Side-chain changes in a minibinder against archease

The target is the protein archease.

Target sequence: MEASYQFIDHTADVLFKAAAKTLPELFEQCGLAVEETQVDLSKVEQKKKTRFSVEGKDTERLLFNFLDELLFYKDAEQLLFNRFEIEIKEKEGGFKLHCIAHGEKLDVEKHHPKVDVKAITMHLFKVEKKRNGWEAQVLIDI

Starting binder sequence: VENLTPEQQAKLAAQIRAAHEKFRAKLGDDYEVTRAARKEFRKELVRLLAENGAPAYFVFEVLLR

This is the structural model for those sequences.
């Protein structure tokens, strides 16, 4: 055997950016990014509705809690979503989000999952209001 | 999982399912309790995968079957 070395592809994190005209649309894009990290979303059917709410003191905490809720459903019930109906209301001390998420239970032979998302991180995390919309950057732990 | 025999895979799968059942048993209306239960589940998963040299995607194979 000859002496050698080889670089092996290793992904510890995935960084994504999203942009949209409204905050609910931005949140939907971020949710889709998290879900698509795990599976090919074109293979997910909208057979099941899941309703949930999250709160946050600011838009960054709100987005974090929203994305963390998606991981909760994936871990607890093996649910994947490819469509989100989102309402965000400003209230005293922060924001409240109501979501109807559409998707189905994960199926190995149908969806061929590739990556298990472990956590949403606050590292490099941003939600910024822009002149013509909103932008977000999120680092997820895989 | 190539680095595990079928028997080793079955044993690890049973341990992962048991950890998942424990997590689901703690679910309820309390947001903080539910989130803590998920953190405990993820921590146990990491330990089981590391002890057996199994890759993270094995969790999908176990919980989806």
């Amino acid at each position: 055997m000859e002496a050698s070395y080889q670089f092996i592809d290793h992904t510890a994190d995935v960084l994504f950016k999203a942009a949209a005209k409204t905050l609910p649309e931005l949140f939907e894009q971020c949710g889709l990014a998290v879900e698509e990290t795990q599976v090919d979303l074109s293979k997910v059917e909208q057979k099941k509705k899941t309703r949930f709410s999250v709160e946050g003191k600011d838009t960054e905490r709100l987005l974090f809690n929203f994305l963390d809720e998606l991981l909760f459903y994936k871990d607890a019930e093996q649910l994947l979503f490819n469509r989100f109906e989102i309402e965000i209301k400003e209230k005293e001390g922060g924001f409240k989000l109501h979501c109807i998420a559409h998707g189905e239970k994960l199926d190995v032979e149908k969806h061929h999952p590739k990556v298990d998302v472990k956590a949403i991180t606050m590292h490099l995390f941003k939600v910024e209001k822009k002149r013509n919309g909103w932008e977000a950057q999120v680092l997820i732990d895989i | 999982v190539e680095n595990l025999t079928p028997e080793q895979q079955a044993k690890l799968a049973a341990q992962i399912r048991a950890a998942h059942e424990k997590f689901r048993a703690k679910l309820g209306d309390d947001y903080e309790v539910t989130r803590a239960a998920r953190k405990e589940f993820r921590k146990e998963l990491v330990r089981l995968l590391a002890e057996n040299g199994a890759p993270a995607y094995f969790v999908f194979e176990v919980l989806l079957r």

All structures and binding outcomes here come from prediction, and none has been measured.

The first mutant of the starting binder is Thr34Ser + Arg38Lys, both in helix 2. Thr34 rests against target Phe72, while Arg38 forms salt bridges with target Asp68 and Asp75, lies along Leu71 and Phe72, and hydrogen-bonds to the Lys118 backbone. In silico, affinity declines, so the start remains the working design. The mutant cannot be placed reliably on the target. Lysine may be unable to match arginine's spread of hydrogen bonds, but either change could be responsible.

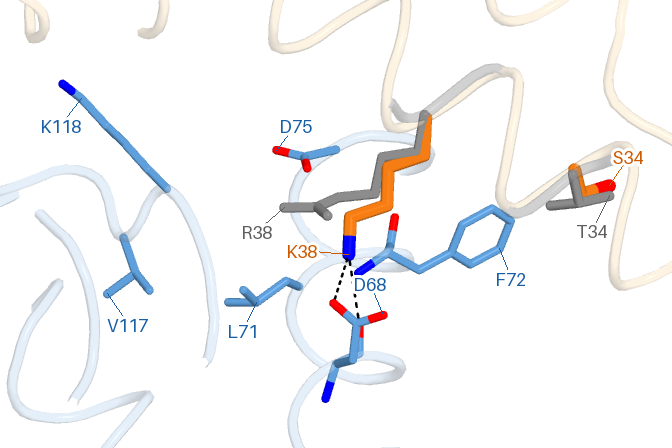
Thr34Ser + Arg38Lys near target Asp68, Phe72 and Asp75, with old side chains gray, new ones orange and target residues blue. The close-ups each come from a single predicted structure, whose polar contacts are dashed; a bond that most other predictions lack is treated as absent in the text.

Arg42Pro replaces a helix 2 arginine that pairs with target Asp75 and Asp116 and touches Lys118, close to the like charge of Lys74. The computed call is that binding is down. No dependable pose emerges, but proline removes the charge and probably distorts the helix too.

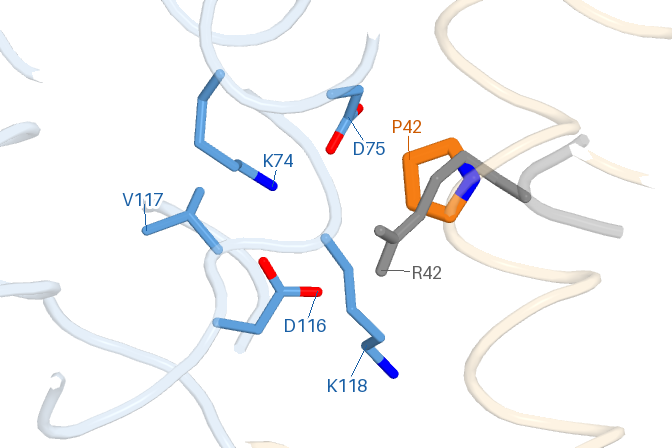
Arg42Pro with target Lys74, Asp75, Asp116 and Lys118.

Arg42Ser + Phe60His changes that same arginine along with a helix 3 ring that sits against target Leu106, Pro113, Val115 and Asp116. Next to the working design, this mutant is predicted to bind worse. Its placement is uncertain, and the cost could come from lost salt bridges, a more polar ring at 60, or both.

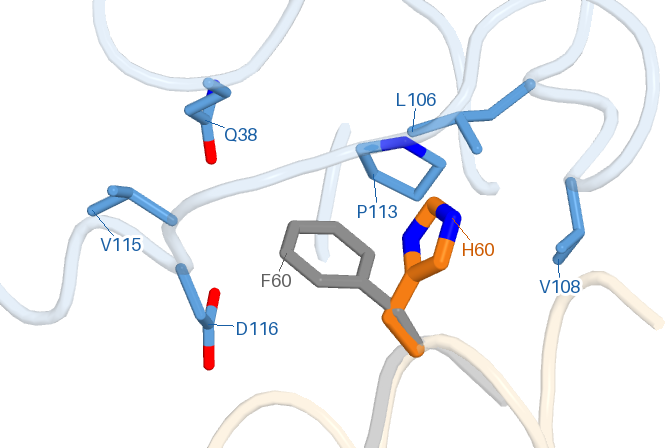
Phe60His laid onto the earlier design's pose, near target Leu106, Pro113, Val115 and Asp116.

Tyr57Leu changes a helix 3 residue that has no consistent contact with the target. The modelled interaction is greatly strengthened, and this becomes the working design. Leu57 settles against target Pro113, Lys114 and Val115, although binder Arg35 loses its salt bridge to target Asp68. Leucine likely fits the nonpolar parts of this loop in a way the longer, flat tyrosine cannot.

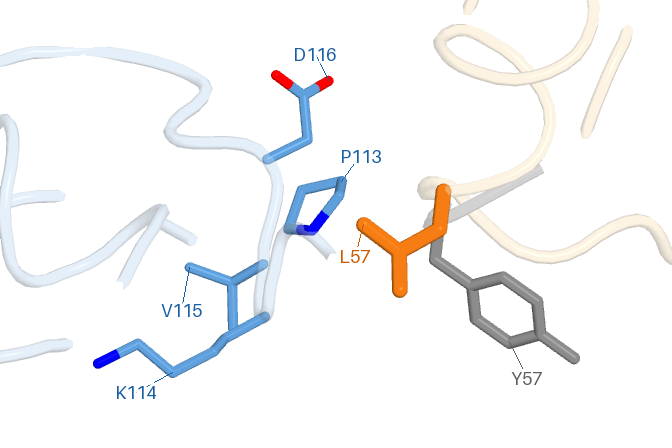
Tyr57Leu beside target Pro113, Lys114 and Val115.

Phe60Met + Leu64Val also alters helix 3. In the working design, Phe60 touches target Lys74, Leu106, Pro113 and Asp116, and Leu64 touches target Gln78, Lys105, Leu106 and Val108. The prediction amounts to an improvement, and both changes are carried forward. Met60 keeps Leu106, Pro113 and Asp116, Val64 keeps Gln78 and Leu106, and binder Arg42 picks up contact with target Lys118. Slimmer side chains may let the helix seat more comfortably, though the contacts offer no clear explanation.

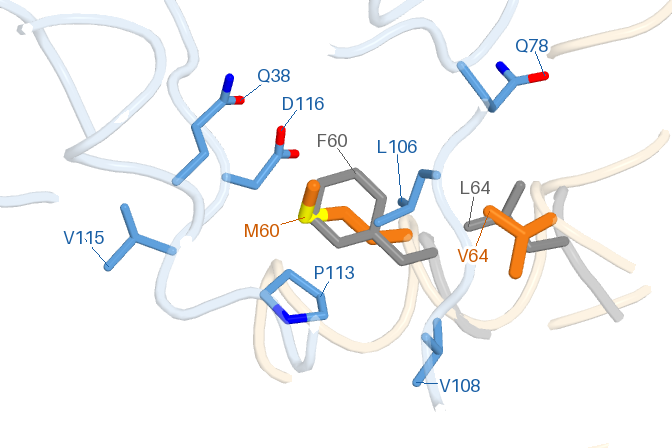
Phe60Met + Leu64Val with target Gln78, Leu106, Pro113 and Asp116.

Arg38Glu reverses the charge of the binder residue that bridges target Asp68 and Asp75. Computed affinity falls far below that of the working design. Glu38 still touches target Phe72 and Asp75, but the salt bridges are gone, and binder Arg42 loses target Lys118. Putting a carboxylate beside Asp75 probably turns attraction into repulsion.

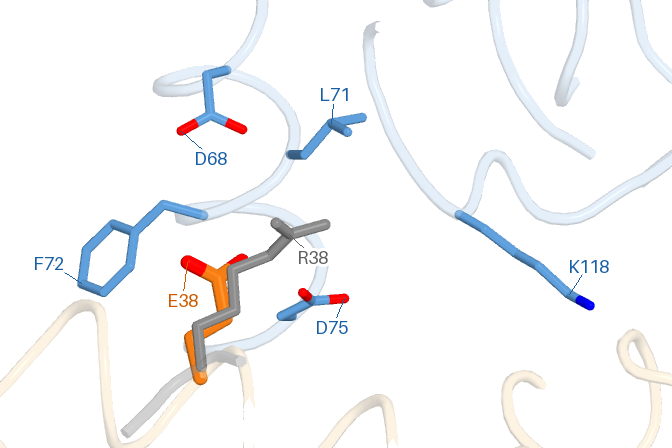
Arg38Glu among target Asp68, Phe72, Asp75 and Lys118.

Leu57Ser swaps out the leucine lying against target Pro113, Lys114 and Val115. Here the call is that predicted binding is sharply down. Ser57 finds no lasting partner, and binder Met60 loses target Pro113. Serine seems too small and polar to cover the loop, and leucine may also help hold its neighbor in place.

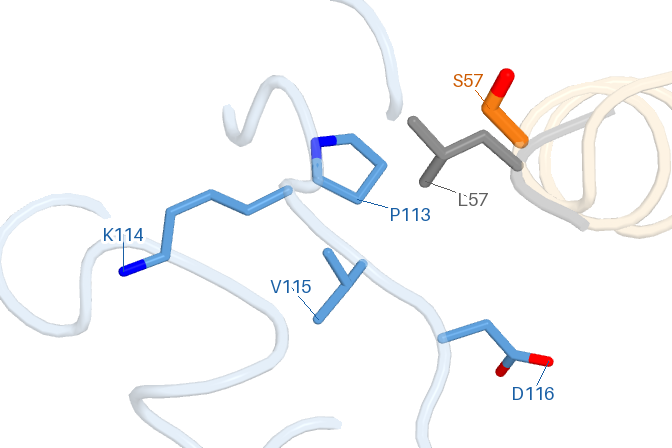
Leu57Ser next to target Pro113, Lys114 and Val115.

Thr34Asn + Val46Asp changes helix 2, where Thr34 contacts target Phe72 and Val46 only grazes target Lys118. This mutant is expected to bind better than the working design and takes its place. Asn34 keeps the Phe72 contact, while Asp46 forms a salt bridge with Lys118. That charge pair is a plausible reason, but neither change is tested alone.

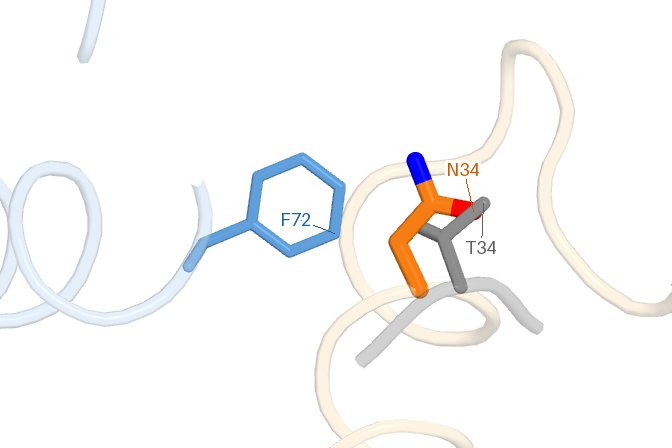
Thr34Asn beside target Phe72.

Met60Gln puts an amide where methionine meets target Leu106, Pro113 and Asp116. In the model, the interaction is weakened. The binder adopts a different pose, with Gln60 hydrogen-bonding to target Lys118. The two side chains are similar in length, which suggests that methionine's nonpolar character matters here.

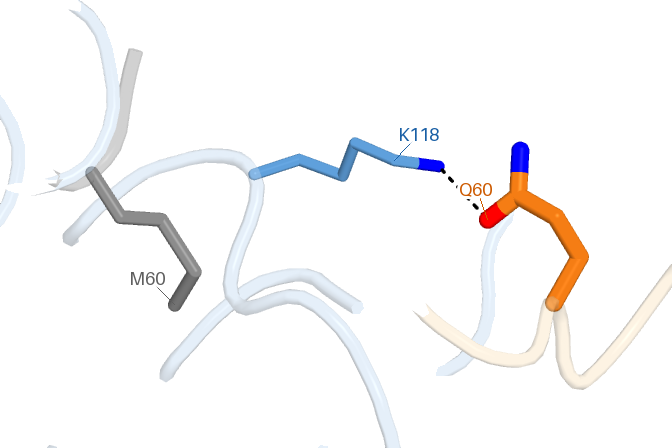
Met60Gln and target Lys118, with the old binder laid onto the new pose.

Leu57Gln likewise introduces an amide, at the binder's contact with target Pro113, Lys114 and Val115. The predicted result is a large setback. Gln57 makes no stable contact, and binder Arg35 loses its hydrogen bond to the target Asn65 backbone and its packing against Asp68. Glutamine has reach that serine lacks, so polarity is the likelier shared problem.

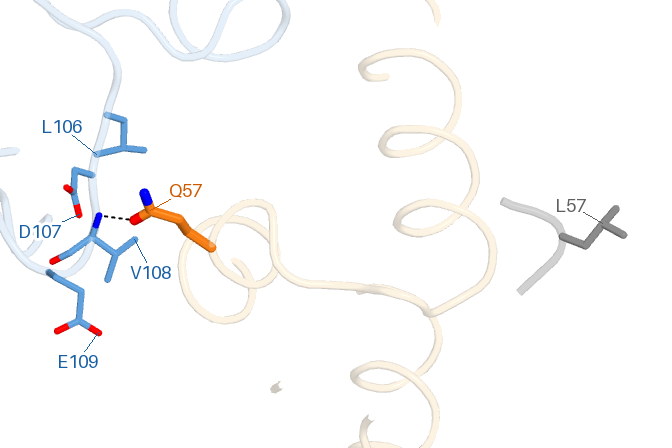
Leu57Gln with target Leu106, Asp107, Val108 and Glu109, the old binder laid onto the new pose.

Arg35Asn + Met60Trp spans two helices. Arg35 pairs with target Asp68 and Glu69 and bonds to the Asn65 backbone, while Met60 contacts target Leu106, Pro113 and Asp116. In silico, affinity drops relative to the working design. Asn35 makes only a hydrogen bond to Asp68. Trp60 keeps methionine's partners, adds target Gln38 and Lys74, and hydrogen-bonds to Asp116. The lost salt bridges may outweigh those gains, or the large ring may itself fit poorly.

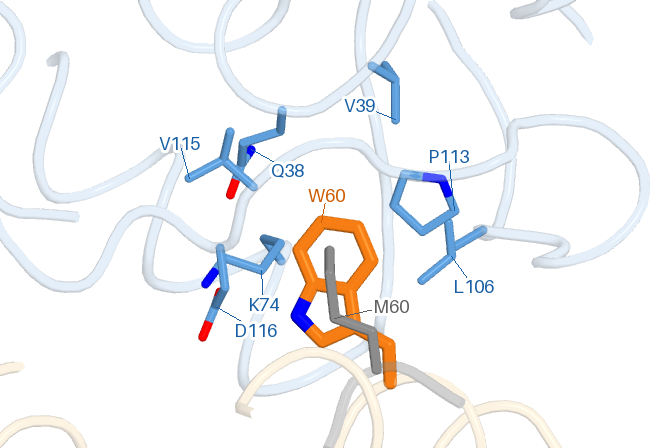
Met60Trp among target Gln38, Lys74, Leu106, Pro113 and Asp116.

Arg35Tyr + Leu57Lys replaces both the arginine at target Asp68 and Glu69 and the leucine on the target's Pro113 to Val115 stretch. The computed call has binding far down. Tyr35 leans on Asp68 without a charge to pair with it, and Lys57 just brushes Pro113 and Lys114. Both losses probably contribute, and the result agrees with the other polar replacements at 57.

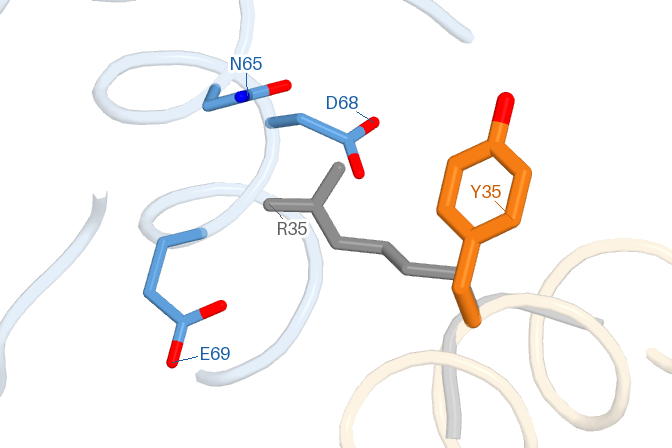
Arg35Tyr with target Asn65, Asp68 and Glu69.

Asn34Tyr + Arg38Lys changes two binder residues that touch target Phe72, with Arg38 also bridging Asp68 and Asp75. Compared with the working design, the mutant is predicted to bind worse. The pose changes: Tyr34 meets target Thr121 and hydrogen-bonds to Asp141, while Lys38 bonds to target Thr11 and pairs with Asp141. The move suggests that the original site accommodates this pair poorly. Lysine is never tried alone at 38, so its share is unclear.

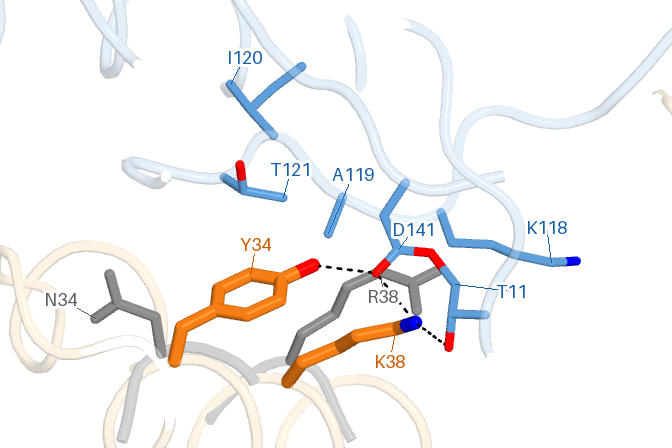
Asn34Tyr + Arg38Lys near target Thr11, Thr121 and Asp141, with the old binder laid onto the new pose.

Arg42Tyr puts an aromatic ring in place of the arginine paired with target Asp75 and Asp116. The modelled interaction is greatly weakened. Tyr42 hydrogen-bonds to target Lys74, Asp75 and Asp116 and still touches Lys118. Elsewhere, binder Arg35 loses its links to target Asn65 and Glu69, and binder Phe41 comes off Asp75. Neutral hydrogen bonds apparently cannot replace the salt bridges, and the ring may nudge helix 2 out of position.

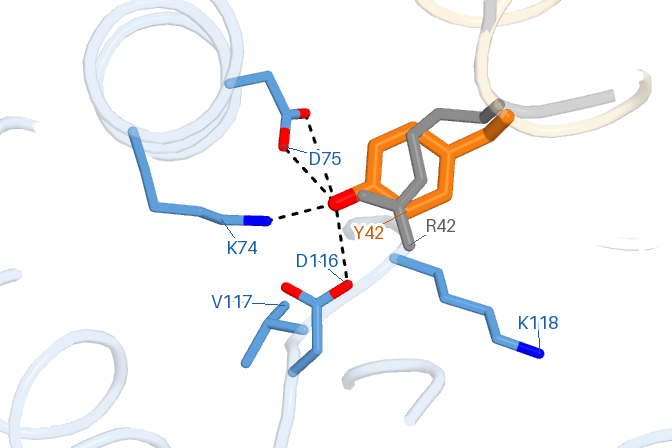
Arg42Tyr with target Lys74, Asp75, Asp116 and Lys118.

Leu63Ser shortens a helix 3 side chain that rests on target Gln78. In sum, it is a predicted setback. Ser63 has no persistent target contact, and the binder sits differently. The leucine may help orient helix 3 despite its modest footprint.

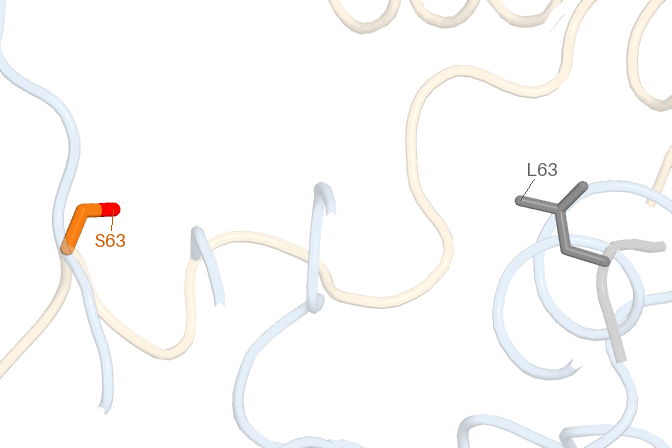
Leu63Ser, with the old binder laid onto the new pose and no target residue close enough to draw.

Arg35Lys + Leu63Val keeps a positive charge where the binder meets target Asp68 and Glu69, and a nonpolar group where it meets Gln78. Computed affinity is lower than the working design's. In an altered pose, Lys35 has no regular partner and Val63 only skims target Ile8 and His10. Shape and reach therefore seem to matter at one or both positions.

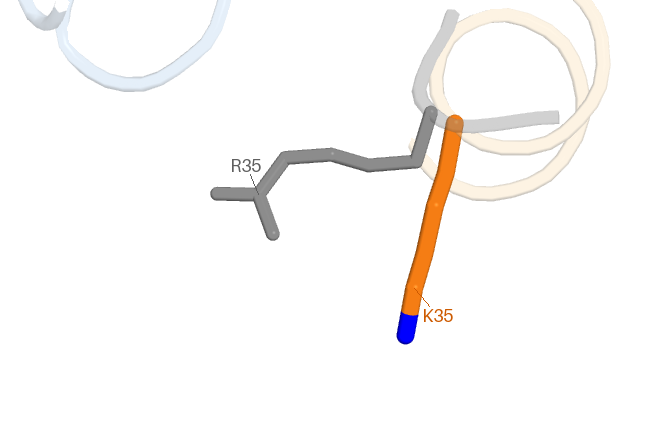
Arg35Lys, with the old binder laid onto the new pose and no target residue within drawing range.

Phe23Glu + Leu27Tyr changes helix 1 and the following loop. Phe23 lies against target Phe72, Asp75 and Ala76, and Leu27 also touches Phe72. The call from the prediction is that binding is steeply down. There is no trustworthy pose to read contacts from. Glutamate would plausibly strip nonpolar cover from Phe72 and repel Asp75, though the tyrosine may contribute as well.

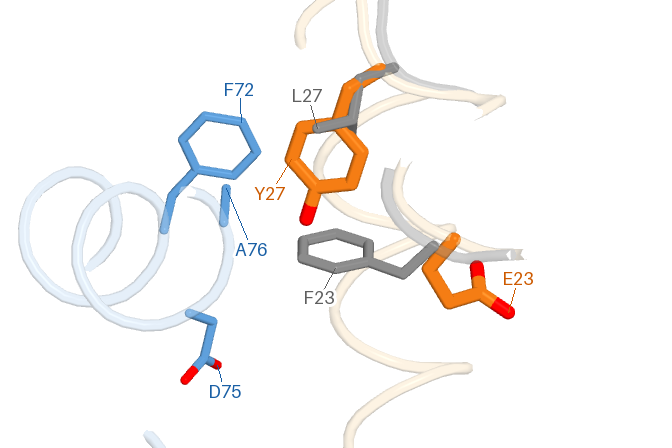
Phe23Glu + Leu27Tyr laid onto the earlier design's pose, near target Phe72, Asp75 and Ala76.

The best design overall carries Thr34Asn + Val46Asp + Tyr57Leu + Phe60Met + Leu64Val. It is predicted to bind far better than the start, and its interface is modelled with confidence.

Final binder sequence: VENLTPEQQAKLAAQIRAAHEKFRAKLGDDYEVNRAARKEFRKELDRLLAENGAPALFVMEVLVR

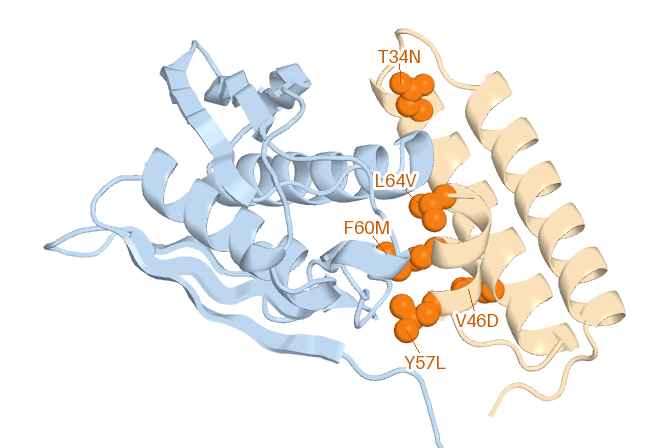
The final complex, with the target pale blue, the binder pale orange and side chains that differ from the start as orange spheres.

Against this target, the predictions favor arginines at binder positions 35, 38 and 42, facing the target's acidic Asp68, Glu69, Asp75 and Asp116. Every mutant that replaces one fares worse, although only 38 and 42 are tested singly. Binder Asp46, which pairs with target Lys118, is favored together with Asn34.

Around those charges, the predictions favor nonpolar side chains. The clearest case is leucine at binder position 57, against the target's Pro113 to Val115 loop. Binder Met60 and Val64 work as a pair near target Leu106, and binder Leu63 is worth keeping against target Gln78, as are Phe23 and Leu27 together over target Phe72. The models argue against tyrosine or polar residues at 57, glutamine at 60, serine at 63, an acid at 38, and proline or tyrosine at 42. They also give no reason to trade an arginine's salt bridges for neutral hydrogen bonds or extra bulk.